# An antibody Fv against an AraC/XylS-type helix-turn-helix protein

The target is an HTH AraC/XylS-type domain-containing protein from Sorangium cellulosum, possibly a single domain of it. The site in question combines several helices with their neighbouring loops and presents both charged and hydrophobic side chains.

Target sequence: MDQEGIARSLGMSTRSLQRALKDLGTSFTAQLDEARRGKALDLVRRRDLALQEIAFLLGYVETRHFYRSFRRWTGTTPGEYRRTSVR

Starting binder: VH: QVQLVQSGAEVKKPGSSVKVSCKASGGTFSNLSVSWVRQAPGQGLEWMGGIFPTYGVTNYAQKFQGRVTITADESTSTAYMELSSLRSEDTAVYYCARRPTLSGSDSGGGGYSFGIWGQGTTVTVSS VL: QSALTQPASVSASPGQSITISCTGTSSDIGDYDLVSWYQQHPGKAPKLLIFDDSNRPSGVSHRFSGSKSGNTASLTISGLQAEDEADYYCSSDGGSFEMVFGTGTKVTVL

Predicted complex (target, then binder):
């Protein structure tokens, strides 16, 4: 996951995102991370979306970066989470 | 069950453009990801790009960046692929495709997979 | 981007089993790259046989099975039948969210 991807998902330039994060400190960073987590969890439940598509929509450069973030947030992979969360 | 129906065959001159349509029926378009794949005579499959209409997002293969435009119209459940500056090597069958509509216990898949294909549109580029 | 490498052709007699390999060249068919397999008869659109490395869609014969180890995916067709004579393609994420297809394998039933 990189700042260009996050900026893209928020409709901001990378420079503007870096400035906003610096100005607001770690509180904004924590809220941004939680918002991305929530969006990821919602999107993973969408069976019409491939995991690669979700990674792209969330602004990741590569699918593996999304998988690393997702494991950090949930303790498991997006595929396993989707399988156990969808009834 | 979702079906994808494409526009008819086209004969084009070099340097012109072609716009192929792909209409979805039997499902909602707003949650439909559509990809475009082409196949030149006697050759393999080549992914060109795709669109996620709900999010208004497109992604193009690097080879076609700058020449391909993929759009969608939710009100008619139709996706479009336009390829410009045509050359003879663009002669191919052009397919639209999307992920399968999976149901039941086998719907946990997460990868890119094209389970639903249009019938193909032959585009011939000749002088 | 380089296509995924497949053998150009494979042939066998009815009832035998065949395996088609799909290998990334300088790219990754890695831990997170999910491989799909397609069958294509002449003049027809491709048909999905395997998704997510090893899963079959409803309606696909159990004679088709998929596996992946390291940077190589494999499609196995057991109990080969005449209608299995077709072209077969693998596909995966080729990096930067571009899909890439394999070079294709023509299966001939002898």
């Amino acid at each position: 996951m990189d700042q260009e991807g996050i900026a893209r998902s928020l409709g901001m330039s990378t420079r503007s995102l870096q400035r906003a994060l610096k100005d607001l400190g770690t509180s904004f960073t924590a809220q941004l991370d939680e918002a991305r987590r929530g969006k990821a969890l919602d999107l993973v439940r969408r069976r019409d979306l491939a995991l690669q598509e979700i990674a792209f929509l969330l602004g990741y450069v590569e699918t593996r970066h999304f998988y690393r973030s997702f494991r950090r947030w949930t303790g498991t992979t997006p595929g396993e989470y989707r399988r156990t969360s969808v009834r | 069950q979702v079906q994808l129906v494409q526009s008819g065959a086209e004969v084009k001159k070099p340097g012109s453009s072609v716009k192929v349509s792909c209409k979805a029926s039997g499902g909602t378009f707003s949650n439909l990801s559509v990809s475009w794949v082409r196949q030149a005579p006697g050759q393999g499959l080549e992914w060109m790009g795709g669109i996620f209409p709900t999010y208004g997002v497109t992604n193009y293969a690097q080879k076609f960046q700058g020449r391909v435009t993929i759009t969608a119209d939710e009100s008619t459940s139709t996706a479009y692929m336009e390829l410009s500056s045509l050359r003879s090597e663009d002669t191919a069958v052009y397919y639209c495709a999307r992920r399968p509509t999976l149901s039941g216990s086998d719907s946990g898949g997460g990868g890119y997979s094209f389970g639903i294909w249009g019938q193909g549109t032959t585009v011939t580029v000749s002088s | 981007q380089s296509a995924l490498t497949q053998p150009a052709s494979v042939s066998a007699s009815p009832g035998q089993s065949i395996t088609i390999s799909c290998t990334g060249t300088s790219s990754d068919i890695g831990d997170y790259d999910l491989v799909s397999w397609y069958q294509q008869h002449p003049g027809k659109a491709p048909k999905l046989l395997i998704f997510d490395d090893s899963n079959r869609p409803s309606g696909v014969s159990h004679r088709f099975s998929g596996s992946k180890s390291g940077n190589t995916a494999s499609l196995t067709i057991s109990g080969l039948q005449a209608e299995d004579e077709a072209d077969y393609y693998c596909s995966s994420d080729g990096g930067s969210f571009e899909m890439v297809f394999g070079t294709g394998t023509k299966v001939t039933v002898l």

HC and LC mark the binder's heavy and light chains, each numbered sequentially; residues without either label belong to the target. Every structure and outcome here is computed, and none has been confirmed by experiment. Each trial alters the best design so far, called the reference.

## Trial 1: HC Y55F and LC F97K

The starting design has no reliable placement on the target, so these residues have no known partners. Does removing a hydroxyl in CDR-H2 and trading a ring for lysine in CDR-L3 improve complementarity?

Prediction: No, modelled binding worsens. The variant is also unplaced, leaving no contacts to explain why.

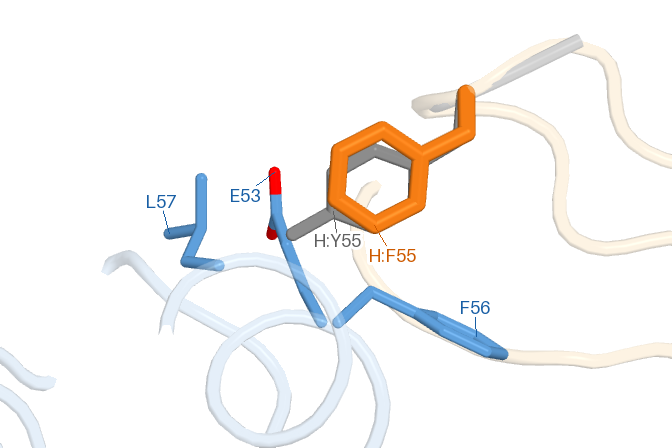
HC Y55F near Glu53, Phe56 and Leu57, with the old side chain gray, the new one orange and target residues blue. The close-ups each come from a single predicted structure, whose polar contacts are dashed; only those that persist from model to model count as bonds in the text.

## Trial 2: HC R99P and HC S107E

Neither of these CDR-H3 residues has an established contact. Would you kindly tell me whether proline and glutamate make binding tighter or looser?

Prediction: Looser, by the calculation. With still no dependable pose, the cause remains open.

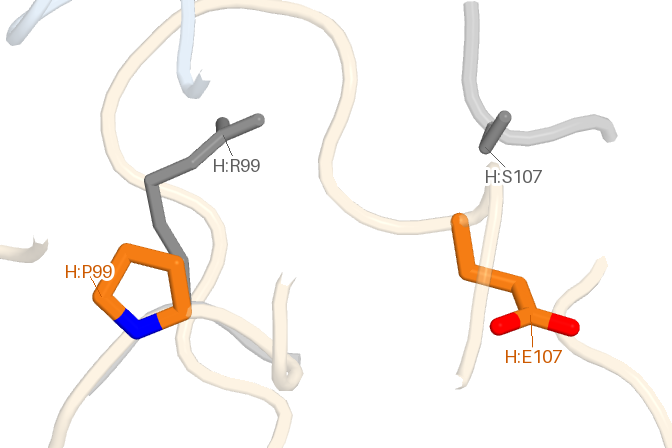
HC R99P and HC S107E, with no target residue near enough to draw.

## Trial 3: HC G110N and HC Y112L

These CDR-H3 positions also lack known partners. True or false: with asparagine and leucine here, the variant binds less tightly than the reference.

Prediction: False; it is predicted to bind far more tightly, and becomes the reference. A credible pose emerges. HC Asn110 rests against Leu51, shares a backbone hydrogen bond with it, and hydrogen-bonds to Arg82, while HC Leu112 meets Ala50. These contacts plausibly anchor the loop, though this trial cannot divide the credit.

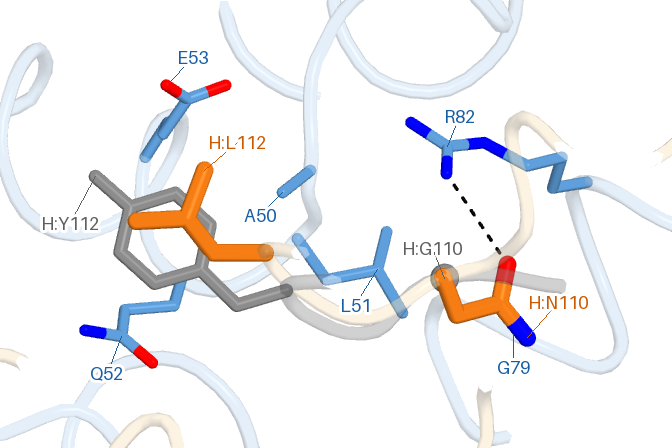
HC G110N and HC Y112L beside Ala50, Leu51 and Arg82.

## Trial 4: HC D106G

HC Asp106, in CDR-H3, makes no lasting contact with the target. What would you expect from glycine?

Prediction: Expect stronger binding, probably; the change is kept. The glycine has no steady partner either. Elsewhere, HC Asn31 reaches Asp48 and HC Leu112 loosens from Ala50. The benefit seems indirect, perhaps from a more flexible loop or the removal of a charge.

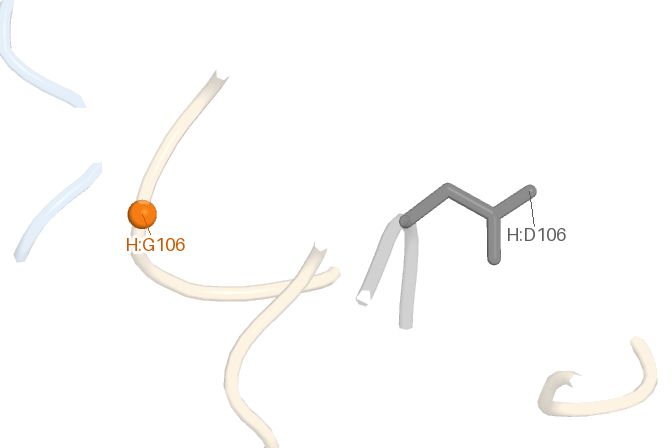
HC D106G, with no target residue within drawing range.

## Trial 5: HC R99M and LC D93S

HC Arg99 hydrogen-bonds to the backbone of Arg47 and Asp48 and lies against Leu49 and Ala50, despite the like charge of Arg82 nearby. LC Asp93, in CDR-L3, touches Gln52 and forms a backbone hydrogen bond with it. Do methionine and serine improve the fit?

Prediction: No, computed binding worsens greatly. The pose shifts, HC Met99 keeps only Ala50, and LC Ser93 hydrogen-bonds to Gln52. Methionine cannot donate arginine's hydrogen bonds, a likely cost, though either change may contribute.

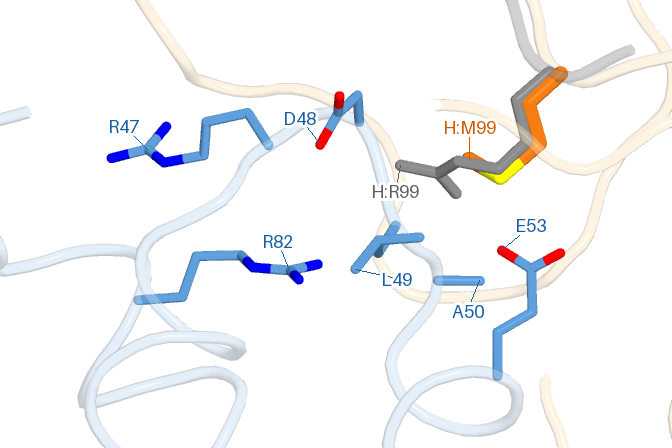
HC R99M beside Arg47, Asp48, Leu49 and Ala50.

## Trial 6: HC F52T and HC N110W

HC Phe52, in CDR-H2, nestles among Leu49, Glu53, Phe56 and Leu57, while HC Asn110 holds Leu51 and Arg82. Is binding tighter or looser with threonine and tryptophan?

Prediction: Far looser, unfortunately, in the model, and the pose becomes unreliable. Threonine may underfill a largely hydrophobic patch, tryptophan may crowd Leu51, or both.

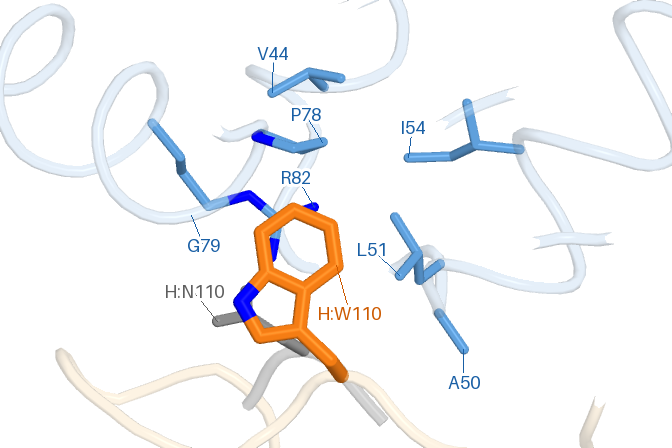
HC N110W near Leu51, Gly79 and Arg82.

## Trial 7: HC S33G and LC Y32M

HC Ser33, in CDR-H1, hydrogen-bonds to Glu53, and LC Tyr32, in CDR-L1, leans on Arg64 and Tyr67. True or false: glycine and methionine weaken binding.

Prediction: True; predicted binding is much weaker. Neither replacement holds onto the target, and the binder shifts. Losing a hydroxyl suited to a carboxylate and a ring suited to arginine and tyrosine probably outweighs the contacts gained elsewhere.

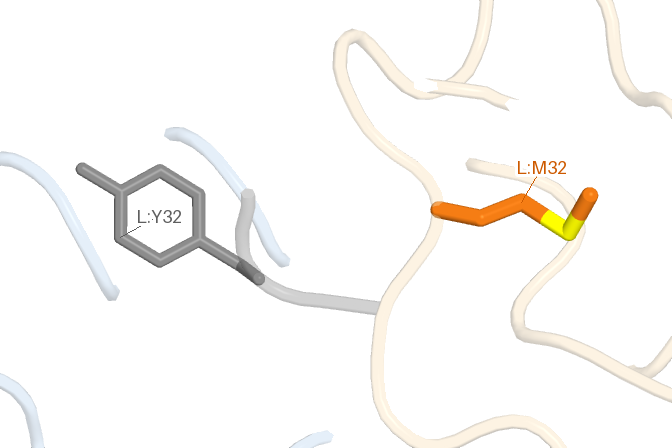
LC Y32M, with no target residue close enough to show.

## Trial 8: HC L32N

HC Leu32, in CDR-H1, sits against Asp48. What would you expect from a polar asparagine?

Prediction: Expect roughly unchanged binding; the reference stays. HC Asn32 only grazes Asp48, and other contacts are both gained and lost. Leucine against a charged residue may have offered little to begin with.

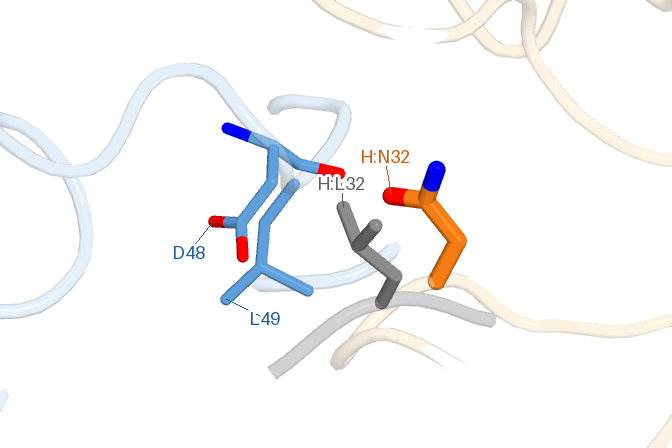
HC L32N next to Asp48 and Leu49.

## Trial 9: HC R99S and HC G108S

HC Arg99 grips the loop from Arg47 to Ala50, while HC Gly108 has no steady partner. Does serine at both positions improve complementarity?

Prediction: No, modelled binding falls sharply, and no trustworthy pose remains. Serine is probably too short to replace arginine's bonds to the target backbone, although losing the glycine could also strain CDR-H3.

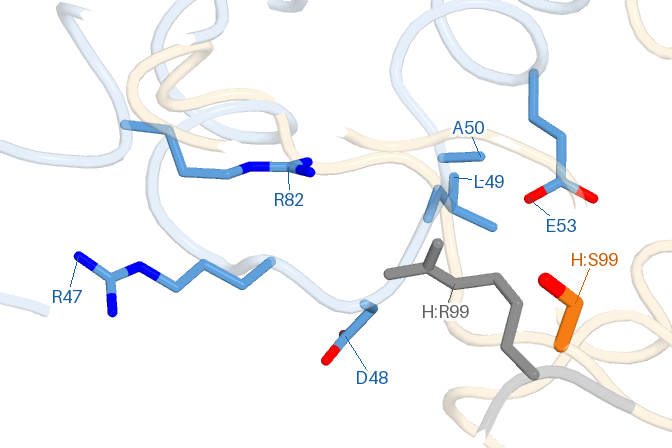
HC R99S overlaid on the reference pose, near Arg47, Asp48, Leu49 and Ala50.

## Trial 10: HC S105Y and LC M99H

Neither HC Ser105 in CDR-H3 nor LC Met99 in CDR-L3 touches the target consistently. Could you tell me whether tyrosine and histidine tighten or loosen binding?

Prediction: The variant is predicted to bind more tightly, and both changes carry forward. Neither new residue makes a steady contact. HC Tyr55 gains Lys39, while HC Asn110 loses its bond to Arg82 and LC Asp93 its backbone bond to Gln52. These contacts do not readily explain the gain.

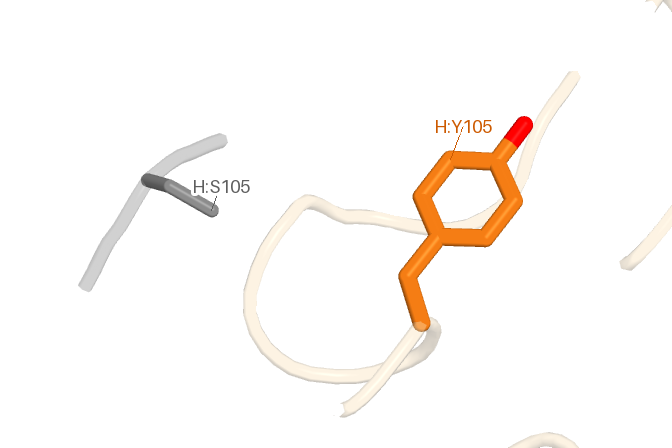
HC S105Y, with no target residue near enough to draw.

## Trial 11: HC N59D

HC Asn59, in CDR-H2, lies against Phe56. True or false: the similarly shaped aspartate binds less tightly.

Prediction: True, and the computed loss is large. HC Asp59 still touches Phe56, but HC Tyr55 loses its hold on Arg8 and Ser9. A negative charge is probably costly to shield from water beside an aromatic ring.

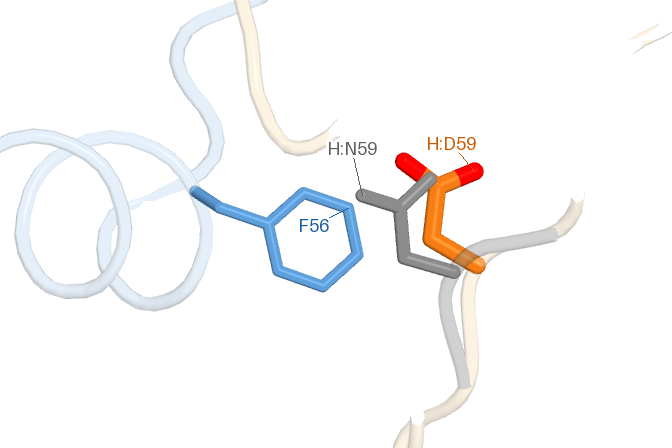
HC N59D beside Phe56.

## Trial 12: HC S33R and HC Y55M

HC Ser33 bonds to Glu53. HC Tyr55 touches Arg8, Ser9, Lys39 and Leu57, with a backbone hydrogen bond to Arg8. What would you expect from arginine and methionine?

Prediction: Expect much weaker binding. HC Arg33 forms a salt bridge with Glu53, but HC Met55 retains only Leu57. The bridge apparently cannot repay the lost tyrosine contacts, and arginine's bulk may itself disturb the fit.

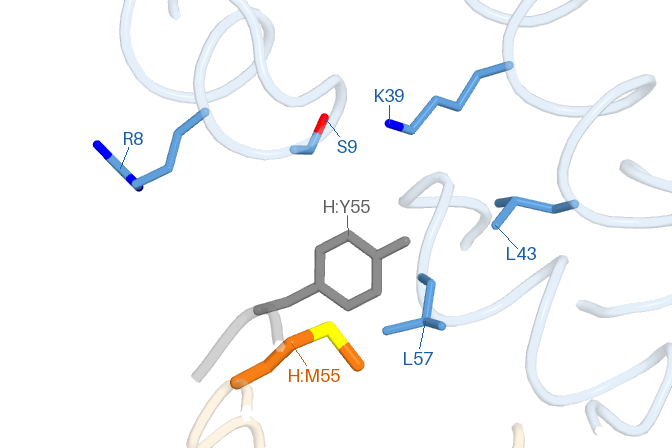
HC Y55M near Arg8, Ser9, Lys39 and Leu57.

## Trial 13: HC N110G

HC Asn110 lies against Leu51, and their backbones share a hydrogen bond. Does returning to glycine improve the interface?

Prediction: No, predicted binding worsens. The backbone bond survives, but the close fit against Leu51 goes, and HC Tyr55 loses Arg8, Ser9 and Lys39. This lone change suggests that the asparagine side chain helps, perhaps by steadying the loop.

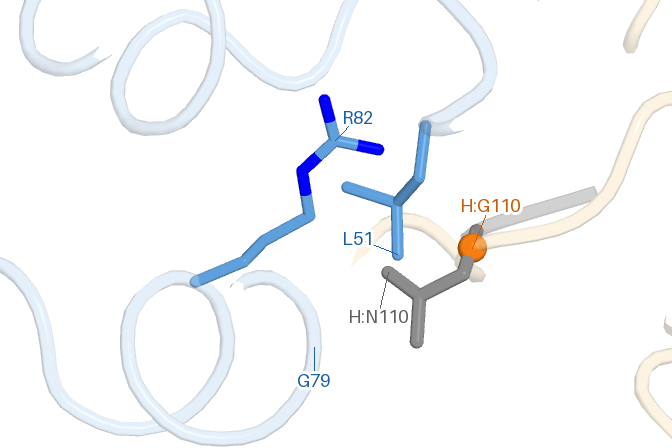
HC N110G near Leu51, Gly79 and Arg82.

## Trial 14: HC F52Y and LC F97Y

HC Phe52 meets Leu49, Glu53, Phe56 and Leu57. LC Phe97 is cradled by Gln52, Ala55, Phe56 and the stretch from Tyr60 to Thr63. Does a hydroxyl on each ring make binding tighter or looser?

Prediction: Much looser, as modelled. HC Tyr52 hydrogen-bonds to Glu53 but loses Phe56; LC Tyr97 keeps its neighbours and bonds to the Tyr60 backbone. HC Tyr55 slips from Arg8 and Ser9. Accommodating either hydroxyl may cost more than the new bonds return.

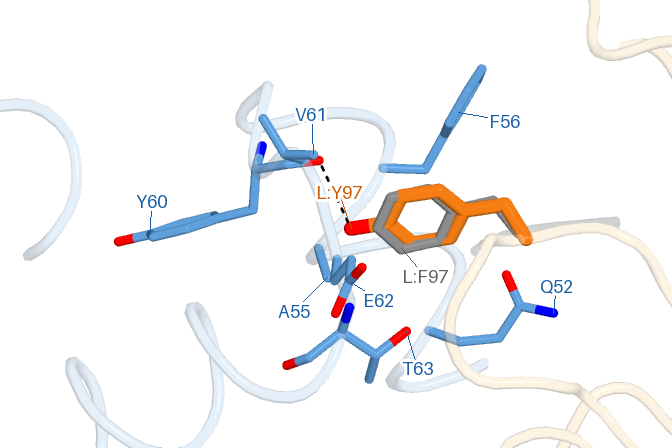
LC F97Y among Gln52, Ala55, Phe56 and Tyr60 to Thr63.

## Trial 15: HC Y55F and LC G95S

HC Tyr55 spans Arg8, Ser9, Lys39 and Leu57, and LC Gly95 pairs backbone to backbone with Thr63. True or false: phenylalanine and serine weaken binding.

Prediction: True; computed binding drops steeply and the pose becomes uncertain. The tyrosine hydroxyl may suit its polar neighbours, or CDR-L3 may need glycine's backbone freedom. The trial cannot separate these possibilities.

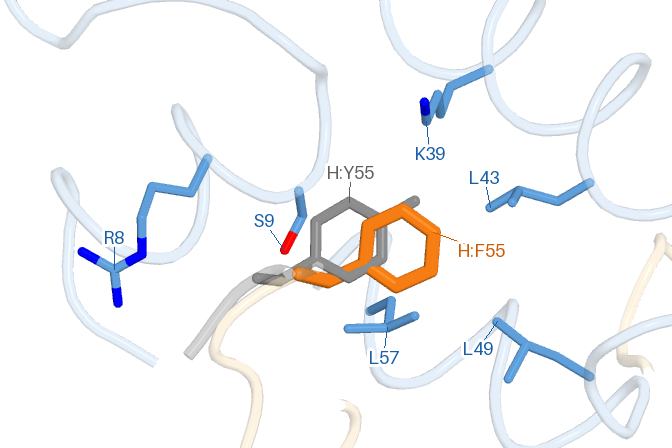
HC Y55F overlaid on the reference pose, near Arg8, Ser9, Lys39 and Leu57.

## Trial 16: HC G111E and HC L112I

HC Gly111 just brushes Ala50, and HC Leu112 lightly touches Ala50, Gln52 and Glu53. What would you expect from glutamate and isoleucine?

Prediction: Expect far weaker binding, with no dependable placement. Such faint contacts explain little. Added charge near Glu53, or branching close to the backbone, might distort CDR-H3.

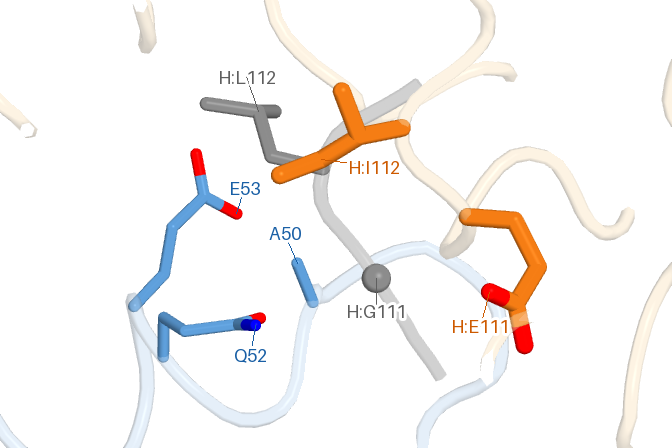
HC G111E and HC L112I near Ala50, Gln52 and Glu53.

## Trial 17: HC N110M and LC F97Y

HC Asn110 holds Leu51, while LC Phe97 occupies the hollow beside Ala55 and Phe56. Do methionine and tyrosine improve complementarity?

Prediction: No, modelled binding is far worse, and the binder cannot be placed reliably. Methionine may fit poorly where the compact amide sits, or the hollow may disfavor a hydroxyl; neither change is tested alone.

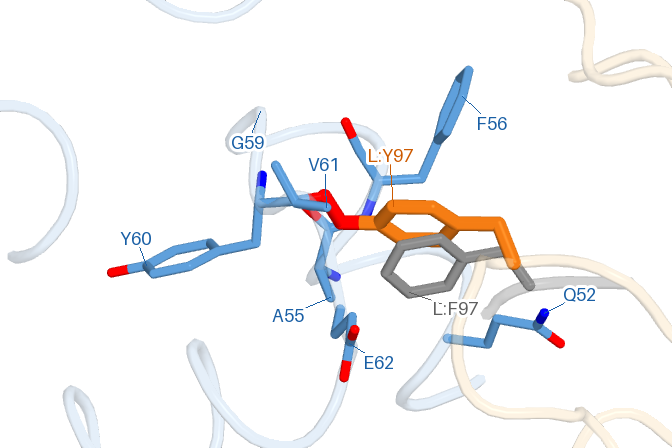
LC F97Y near Gln52, Ala55, Phe56 and Tyr60.

## What this target wants

The best design comes from trial 10 and carries HC S105Y, HC D106G, HC G110N, HC Y112L and LC M99H. It is predicted to bind far better than the start, with a confidently modelled interface.

Final binder: VH: QVQLVQSGAEVKKPGSSVKVSCKASGGTFSNLSVSWVRQAPGQGLEWMGGIFPTYGVTNYAQKFQGRVTITADESTSTAYMELSSLRSEDTAVYYCARRPTLSGYGSGGNGLSFGIWGQGTTVTVSS VL: QSALTQPASVSASPGQSITISCTGTSSDIGDYDLVSWYQQHPGKAPKLLIFDDSNRPSGVSHRFSGSKSGNTASLTISGLQAEDEADYYCSSDGGSFEHVFGTGTKVTVL

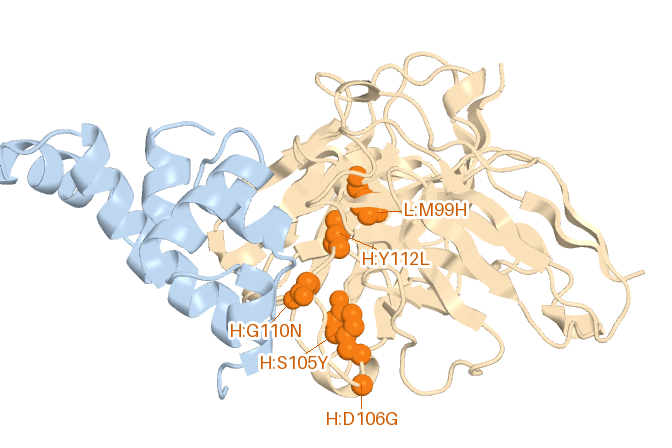
The final complex, with the target pale blue, the binder pale orange and the changed side chains as orange spheres.

The predictions favor aromatic rings around Phe56 and Leu57: phenylalanine at HC 52 and LC 97, and tyrosine at HC 55, reaching toward Arg8 and Lys39. LC Tyr32 covers Arg64 and Tyr67. Among polar contacts, they favor a long hydrogen-bond donor, HC Arg99, for the backbone from Arg47 to Leu49, and a small hydroxyl, HC Ser33, for Glu53. Most of these preferences are inferred from paired changes.

Single changes support asparagine over glycine at HC 110 beside Leu51, neutral asparagine over aspartate at HC 59 beside Phe56, and glycine over aspartate at HC 106, away from the interface. HC 32 accepts leucine or asparagine.

The predictions argue against negative charge beside Phe56 and, less certainly, against hydroxyls on the two phenylalanines, bulk at HC 110, or replacing the glycines at HC 111 and LC 95. Above all, they discourage trading an existing fit for a new hydrogen bond or salt bridge.